# Fitting a minibinder to the ascorbate-specific PTS system EIIA component

This site on the ascorbate-specific PTS system EIIA component from Mycoplasmatota mixes aromatic and aliphatic side chains with histidines and charged groups. A binder has to cover the greasy surface while leaving the polar groups either a partner or access to water.

Target sequence: MKLFNTQMLEWIDEKIDWKEAIHKGVELLVNNNKATFELEEKILEVTKEFGAYYVLEKGIALVHAPAGSHCLEAATSTLILKDEIVFNNQPEKMAKIIITLSAPDNISHFDFIKEFGDYFMNQDFKQKVLNIKSLHEFIELISNYEVK

Starting 70-residue minibinder: MKTIKETIKILREAAEDTGNSFLAFNLKQIEKMEKKGAPKEEIEDALETLIYFLEVFSDNAKEYIEELKQ

Predicted complex (target, then binder):
Amino acid sequence: MKLFNTQMLEWIDEKIDWKEAIHKGVELLVNNNKATFELEEKILEVTKEFGAYYVLEKGIALVHAPAGSHCLEAATSTLILKDEIVFNNQPEKMAKIIITLSAPDNISHFDFIKEFGDYFMNQDFKQKVLNIKSLHEFIELISNYEVK
Amino acid sequence: MKTIKETIKILREAAEDTGNSFLAFNLKQIEKMEKKGAPKEEIEDALETLIYFLEVFSDNAKEYIEELKQ
């Protein structure tokens, strides 16, 4: 299973706040019939309880909610922002690469978490992805880094 | 020897106490799986995934430290 889907990538030049980023990541999934907008509601609900738990390292977020019927198919969307944004008013929770996860069940939920770890085990990939200058560069980068 | 149920609870509480919200959230998902009767293998696989994820971050930190020494 590939973590990244080239059909659901978006480069964002304008400044947006973290709720707009959550919405846009989910909107890509909804527009491609992978999830419903209930996924967005679940993410925001859990953010109130746990904070921005999905911002894992500075620069990178794996936005996810409990697995469930708000997710129709296992898939991800990816937003690439020009600049890092702060999530949930938590200054340490900053990201510019925002992956949003649709997981119908717990198996797919944890499989995607594992695949995310596979990419970010590679320090060369992590440094390159945080410094890309265009969507074309992002697509080229991910084509060179296959999950084993 | 602790049971799998006891182990999940201890890990979740430790994650909460140390402010690791990613672990706290995902250990809560695993706890729900256990309470709903998920197969032991599914629970073990999910726990191993979280351990693997932690190992990835630990290996990254070691590499950053080694780079600073160069």
């Amino acid at each position: 299973m590939k973590l990244f889907n080239t059909q659901m990538l978006e480069w964002i030049d304008e400044k947006i706040d973290w709720k707009e980023a959550i919405h846009k990541g989910v909107e890509l999934l909804v527009n491609n019939n992978k999830a419903t907008f209930e996924l967005e509601e679940k993410i925001l609900e859990v953010t109130k309880e746990f904070g921005a738990y999905y911002v894992l390292e500075k620069g990178i977020a794996l936005v996810h909610a409990p697995a469930g019927s708000h997710c129709l198919e296992a898939a991800t969307s990816t937003l690439i922002l020009k600049d890092e944004i702060v999530f949930n008013n938590q200054p340490e929770k900053m990201a510019k690469i925002i992956i949003t996860l649709s997981a119908p069940d717990n198996i797919s939920h944890f499989d995607f978490i594992k695949e995310f770890g596979d990419y970010f085990m590679n320090q060369d990939f992590k440094q390159k992805v945080l410094n890309i200058k265009s969507l074309h560069e992002f697509i080229e980068l991910i084509s060179n880094y296959e999950v084993k | 020897m602790k049971t799998i149920k006891e182990t999940i609870k201890i890990l979740r509480e430790a994650a909460e106490d140390t402010g690791n919200s990613f672990l706290a959230f995902n250990l809560k998902q695993i706890e729900k799986m256990e309470k709903k009767g998920a197969p032991k293998e599914e629970i073990e696989d999910a726990l191993e995934t979280l351990i693997y994820f932690l190992e990835v971050f630990s290996d990254n930190a070691k590499e950053y430290i080694e780079e600073l020494k160069q």

Nothing here is tested in the laboratory; all structures and effects on binding are a model's predictions. Each candidate mutates the best binder so far, called the reference, and is compared with it.

## The contact face of helices 2 and 3

Mutating valine 56 to leucine, on helix 3, is predicted to be tolerated. Either side chain rests against target Gly117 and Met121, so the extra carbon finds no new partner. The starting design remains the reference.

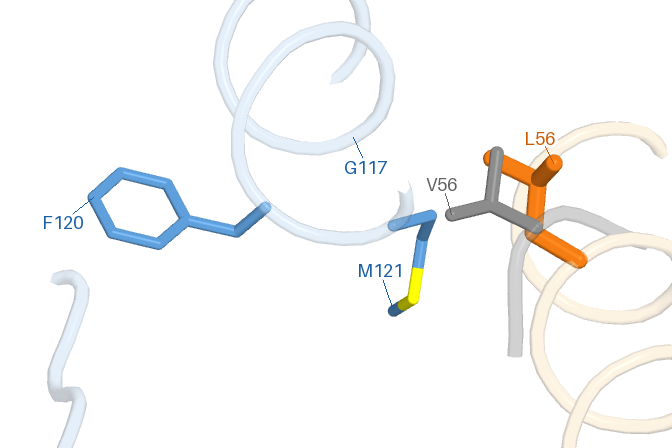
Valine 56 to leucine by target Gly117 and Met121, with the old side chain gray, the new one orange and target residues blue. Only one of the repeated predictions is pictured each time, with dashes for its possible hydrogen bonds; the text goes by what most predictions agree on, which may be fewer bonds.

With phenylalanine 22 to tyrosine, asparagine 26 to serine and asparagine 60 to alanine, the candidate is far less likely to bind, by the model. No reliable complex emerges. In the reference, binder Asn26 hydrogen-bonds to target His64 and His109, and loop residue Asn60 to target Gln123 and the Phe120 backbone. Shorter side chains may forfeit these bonds.

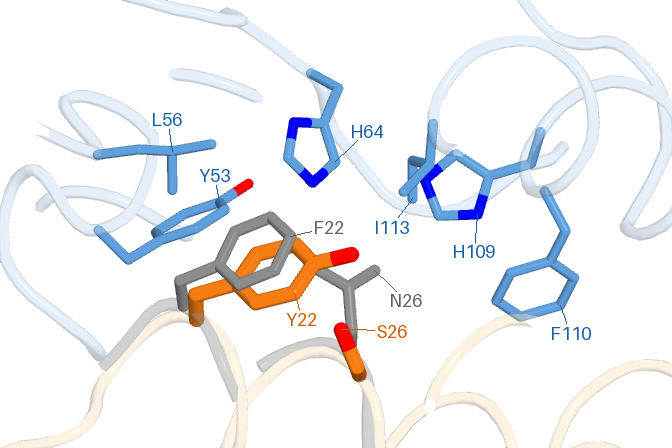
Phenylalanine 22 to tyrosine and asparagine 26 to serine, near target Leu56, His64 and His109.

Changing tyrosine 52 to phenylalanine is predicted to be neutral. The ring keeps target Gly117 and Met121 but gives up Lys114 and Asp118, suggesting that the hydroxyl's hydrogen bond to that aspartate adds little. The reference is unchanged.

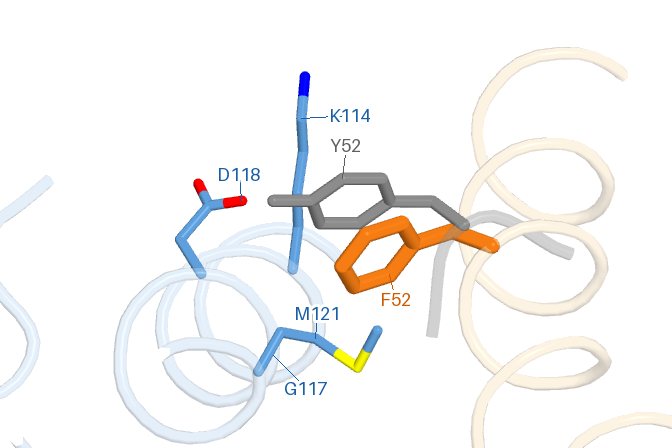
Tyrosine 52 to phenylalanine, with target Lys114, Gly117, Asp118 and Met121.

Together, phenylalanine 22 to isoleucine, threonine 49 to tyrosine and glutamate 63 to serine are predicted to be damaging. Binder Ile22 adds target Tyr53, but Tyr49 loses target Ile113, and Ser63, on helix 4, lets go of target Gln123. A ring may fit poorly where the compact threonine sits.

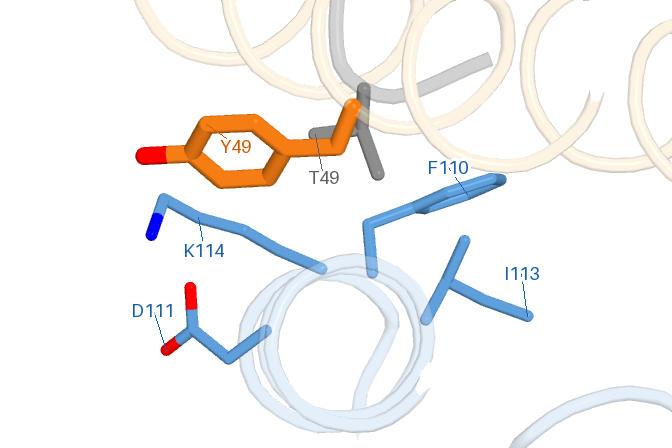
Threonine 49 to tyrosine, beside target Phe110, Ile113 and Lys114.

Combining phenylalanine 22 to isoleucine, alanine 24 to isoleucine and phenylalanine 57 to methionine is predicted to be tolerated, and the reference stands. Binder Ile22 covers target Tyr53, Leu56 and His64, Ile24 stays on target Phe50, and position 57 loses only a glancing contact. Position 22 apparently need not be aromatic, which points to the other mutations in the preceding candidate.

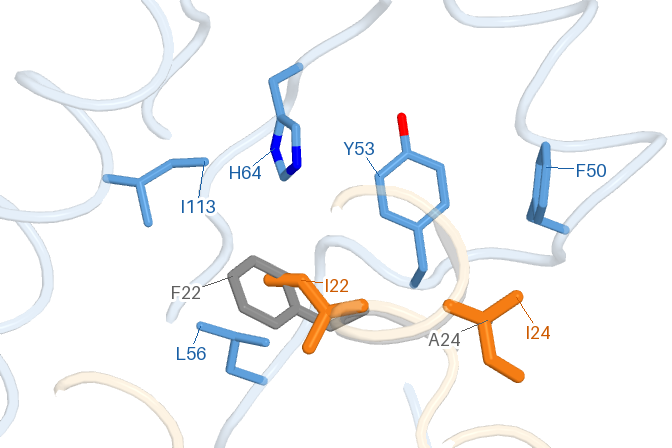
Phenylalanine 22 to isoleucine and alanine 24 to isoleucine, near target Phe50, Tyr53 and Leu56.

## Around target Phe110 and Phe50

The set of serine 21 to glutamate, threonine 49 to glutamate and leucine 50 to valine is predicted to be severely damaging. Binder Glu21 gains a salt bridge to target Lys93, and Val50 still touches target Phe110. However, binder Glu49 brings negative charge close to target Asp111, a plausible source of repulsion.

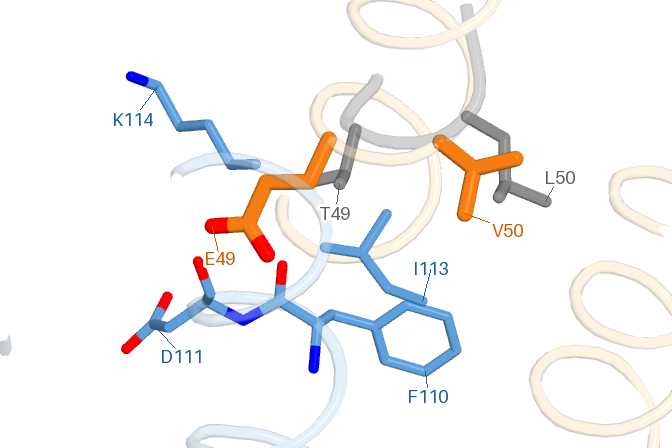
Threonine 49 to glutamate and leucine 50 to valine, by target Phe110 and Asp111.

On its own, threonine 49 to glutamate makes the design less likely to bind, by the model. Despite a hydrogen bond to the backbone of target Asp111, the like charges remain close, and contact with target Ile113 disappears. The penalty is smaller than before, so the accompanying mutations probably add their own cost.

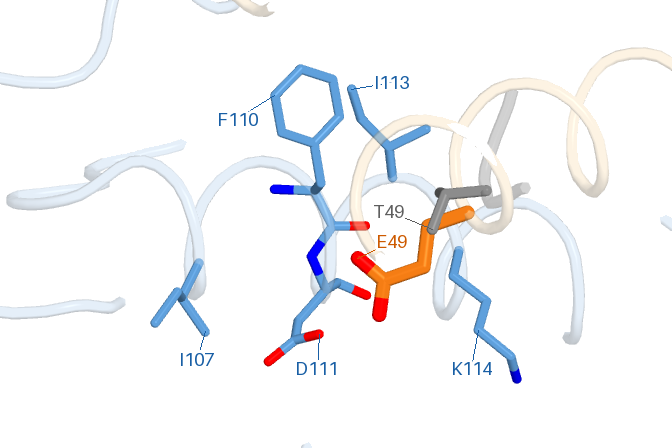
Threonine 49 to glutamate, among target Phe110, Asp111, Ile113 and Lys114.

On helix 2, phenylalanine 25 to leucine is predicted to be very damaging. The original ring nestles among target Val46, Phe50, Tyr53, His64, Ala65 and Pro66. Leucine holds none of them steadily, and binder Lys28 slips off target Phe50. Hydrophobicity alone seems insufficient without the broad, flat ring.

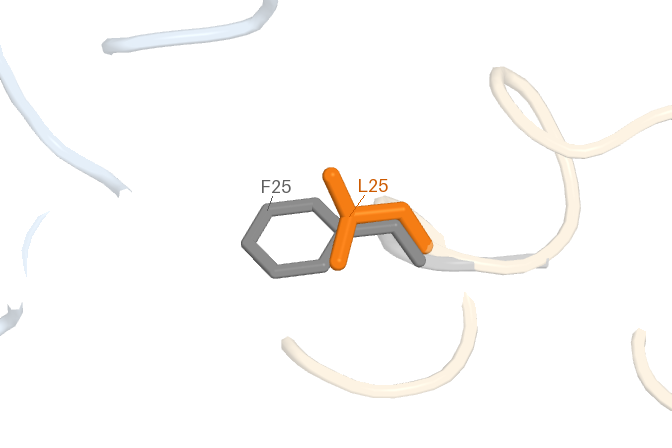
Phenylalanine 25 to leucine, with the old binder laid onto the new pose.

A candidate carrying asparagine 26 to valine, leucine 50 to tyrosine and phenylalanine 57 to serine is much less likely to bind, by the model. Its placement is too uncertain to read contacts from. Valine cannot reproduce asparagine's hydrogen bonds to the target histidines, and tyrosine might crowd target Phe110.

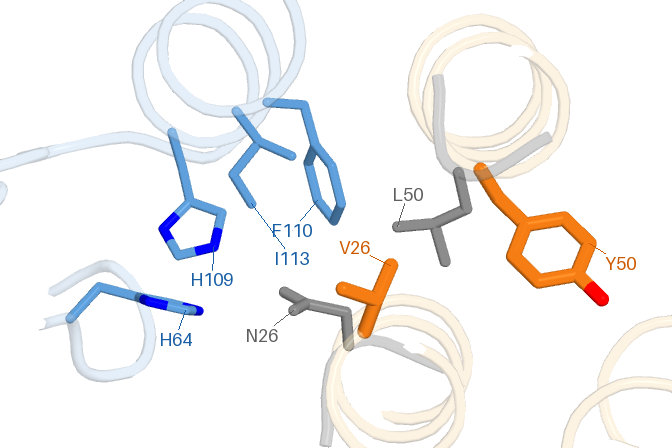
Asparagine 26 to valine and leucine 50 to tyrosine, near target His64, His109 and Phe110.

Mutating phenylalanine 25 to tyrosine is predicted to be strongly damaging. The ring keeps most of its neighbours, but both it and binder Gln29 lose target Pro66. Taken with the leucine result, this suggests a pocket that fits phenylalanine closely and cannot comfortably house a hydroxyl.

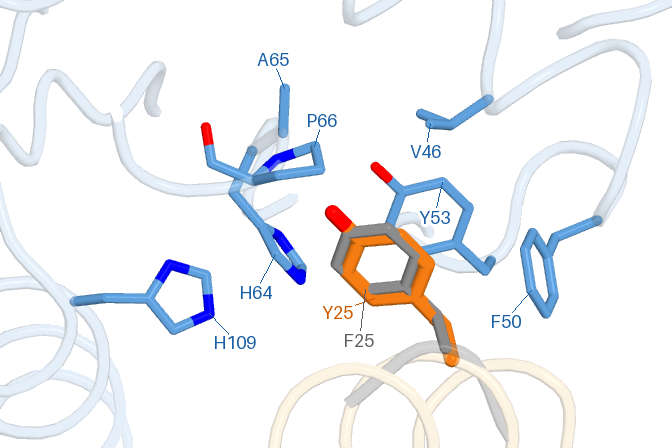
Phenylalanine 25 to tyrosine, among target Val46, Phe50, Tyr53, His64 and Pro66.

Binding is less likely, by the model, after methionine 33 to phenylalanine, alanine 46 to lysine and leucine 50 to alanine.

Binder Lys46 reaches target Asn106, but positions 33 and 50 both withdraw from target Phe110. Thinner hydrophobic cover over that ring may explain the loss.

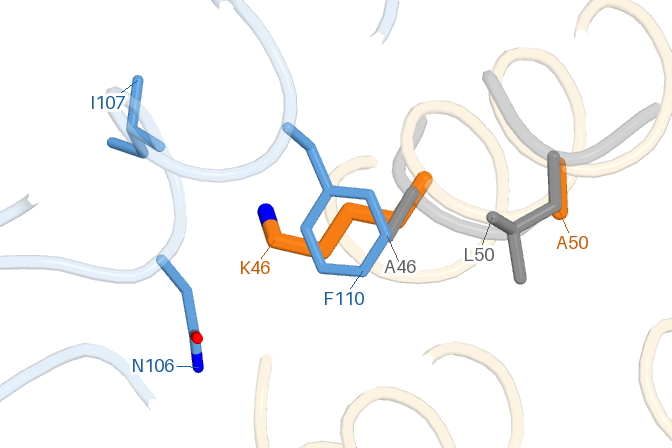
Alanine 46 to lysine and leucine 50 to alanine, by target Asn106, Ile107 and Phe110.

## Along helix 3 and its neighbours

Changing phenylalanine 53 to methionine is predicted to be advantageous, and this candidate becomes the reference. Methionine retains target Ile113, Phe116 and Gly117 while releasing Leu56, and binder Asn60 picks up target Glu57. A flexible hydrophobic chain may settle against the target helix more easily than a rigid ring.

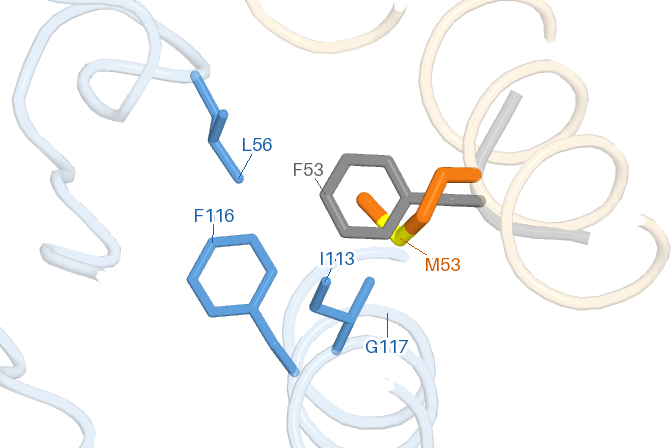
Phenylalanine 53 to methionine, with target Leu56, Ile113, Phe116 and Gly117.

Adding phenylalanine 22 to valine, glutamate 55 to methionine and asparagine 60 to histidine leaves the design far less likely to bind, by the model. Binder Val22 trades target His64 for Tyr54, Met55 finds no lasting partner, and His60 loses the hydrogen bonds to target Glu57 and Gln123. These losses cannot be weighed separately.

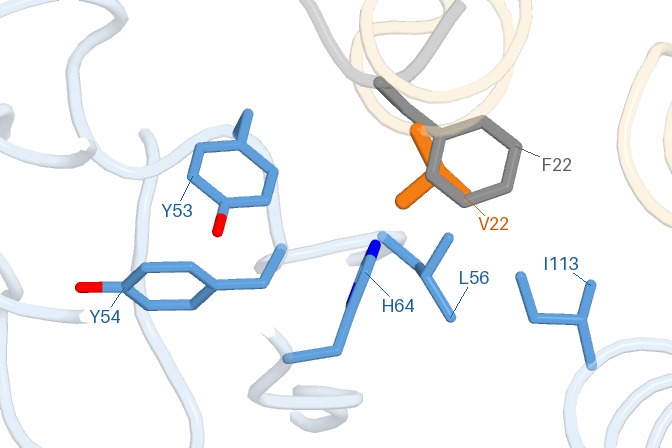
Phenylalanine 22 to valine, near target Tyr54, Leu56 and His64.

The combination of glutamate 13 to arginine, aspartate 45 to tyrosine and tyrosine 52 to phenylalanine is predicted to be advantageous, and joins Met53 in the new reference. Where aspartate has no stable contact, binder Tyr45 lies against target Phe110, Asp111 and Lys114 and hydrogen-bonds to Asp111. Binder Phe52 touches target Asp118 without the hydrogen bond, while Arg13, on helix 1, stays off the interface. Elsewhere, binder Phe57 gains target Phe116 and Phe120, and Asn60 releases target Glu57. Broader packing is a plausible explanation, but no single mutation can take the credit.

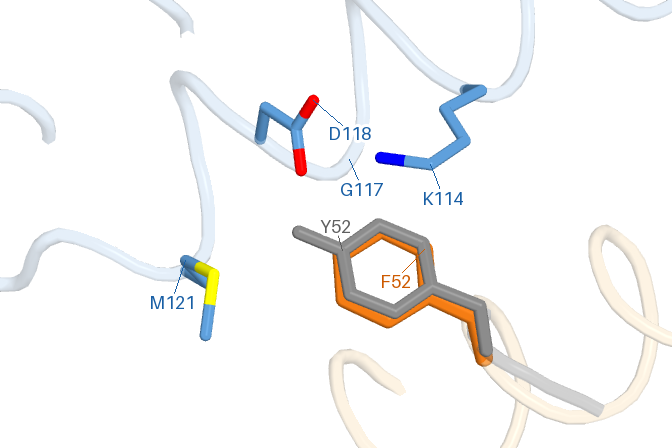
Tyrosine 52 to phenylalanine, beside target Gly117, Asp118 and Met121.

## Binder position 21 and the helix 3 face

With serine 21 to asparagine, glutamate 41 to lysine and lysine 69 to arginine, binding becomes much less likely, by the model. Binder Asn21 moves from target Tyr53 to Phe50, bonding to its backbone, and binder Phe57 loses target Phe116 and Phe120. Positions 41 and 69 engage the target neither before nor after, so their role is unclear.

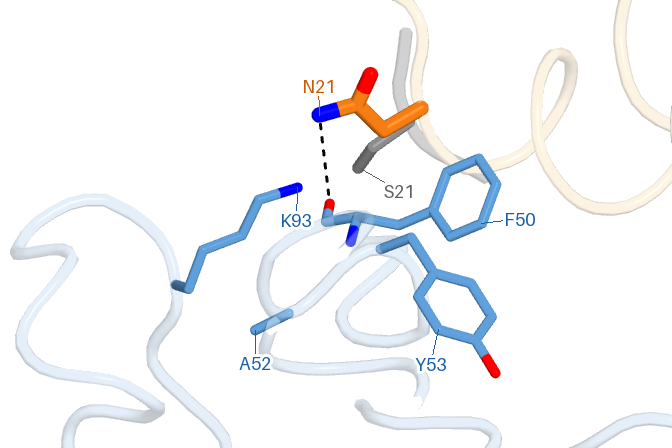
Serine 21 to asparagine, near target Phe50 and Tyr53.

Introducing serine 21 to aspartate, methionine 53 to arginine and valine 56 to leucine is predicted to be severely damaging. The model finds no convincing arrangement. Since Leu56 alone is tolerated in the starting binder, suspicion falls on the new charges, especially arginine in the hydrophobic space by target Ile113 and Phe116.

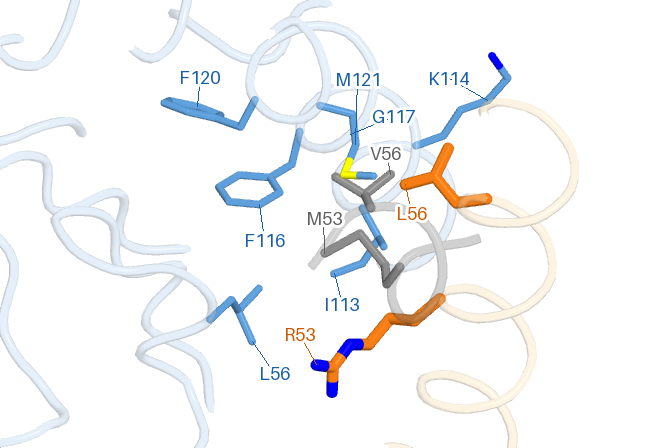
Methionine 53 to arginine and valine 56 to leucine, by target Ile113, Phe116 and Met121.

The candidate with phenylalanine 22 to tyrosine, phenylalanine 52 to tryptophan and phenylalanine 57 to tyrosine is far less likely to bind, by the model. Binder Trp52 reaches target Lys114, but Tyr22 loses target Ile113, and Tyr57 loses target Leu56 and Phe120. Hydroxyls may be unwelcome on these nonpolar patches.

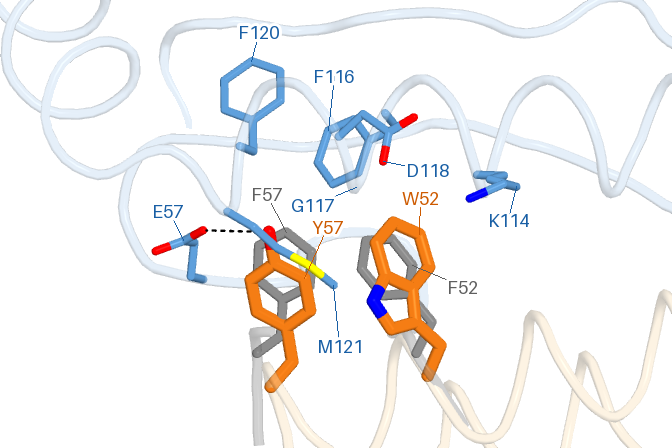
Phenylalanine 57 to tyrosine and phenylalanine 52 to tryptophan, near target Phe116, Phe120 and Met121.

Jointly, serine 21 to proline, tyrosine 45 to aspartate and phenylalanine 52 to tyrosine are predicted to be tolerated, leaving the reference in place. Binder Pro21 stays on target Tyr53, position 45 loses its contacts, and Tyr52 hydrogen-bonds to target Asp118 again. Either the changes offset one another or binder Tyr45 matters less than its contacts suggest.

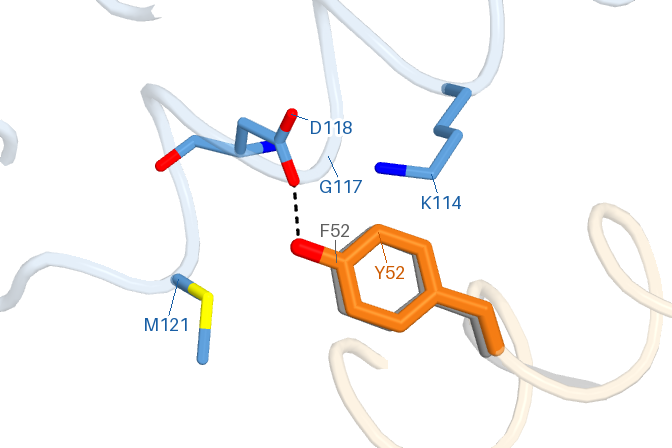
Phenylalanine 52 to tyrosine, with target Lys114, Asp118 and Met121.

Mutating serine 21 to valine, glutamate 42 to phenylalanine and alanine 46 to methionine is predicted to be highly damaging. They keep their respective target partners, Tyr53, Ile107 and Phe110, and only the packing of binder Tyr45 against target Asp111 is lost. The contacts do not explain so large a drop.

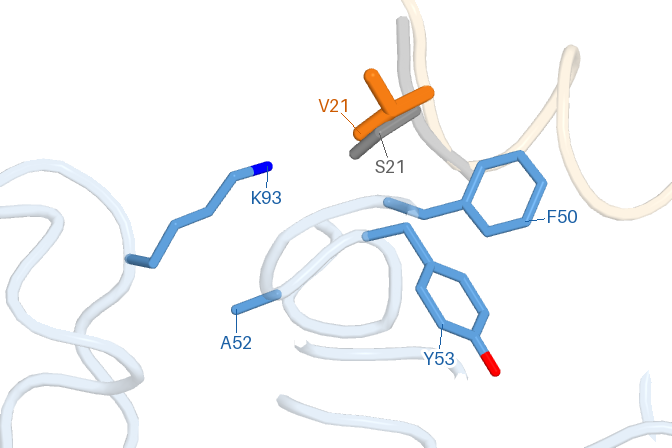
Serine 21 to valine, near target Phe50, Tyr53 and Lys93.

## The whole interface

The best design carries glutamate 13 to arginine, aspartate 45 to tyrosine, tyrosine 52 to phenylalanine and phenylalanine 53 to methionine. By the model, it is far more likely to bind than the starting design, and its predicted interface is confident.

Final sequence: MKTIKETIKILRRAAEDTGNSFLAFNLKQIEKMEKKGAPKEEIEYALETLIFMLEVFSDNAKEYIEELKQ

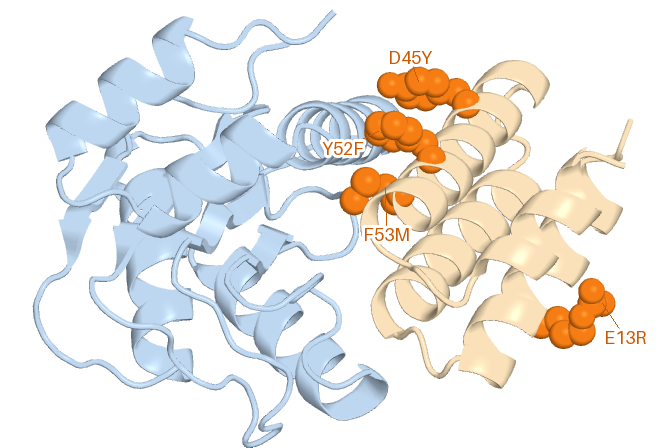
The final complex, with the target pale blue, the binder pale orange and side chains that differ from the start as orange spheres.

On binder helix 2, the predictions favor phenylalanine at position 25, in the pocket around target Phe50, Tyr53 and Pro66. Less directly, they support asparagine at 26 facing the target histidines, and a sizeable nonpolar residue, phenylalanine or isoleucine, at 22. Target Phe110 appears best kept covered by binder Met33 and Leu50, with compact, uncharged Thr49 alongside.

Along helix 3, they favor methionine over phenylalanine at 53, and accept phenylalanine or tyrosine at 52 and valine or leucine at 56. Binder Tyr45 and Phe57 widen the contact, though neither is shown to be essential.

The predictions argue most directly against leucine or tyrosine at 25 and glutamate at 49, next to target Asp111. Combined mutations also caution against charge at 53, hydroxyls at 22 and 57, and replacing binder Ser21, where only the candidate with proline holds level.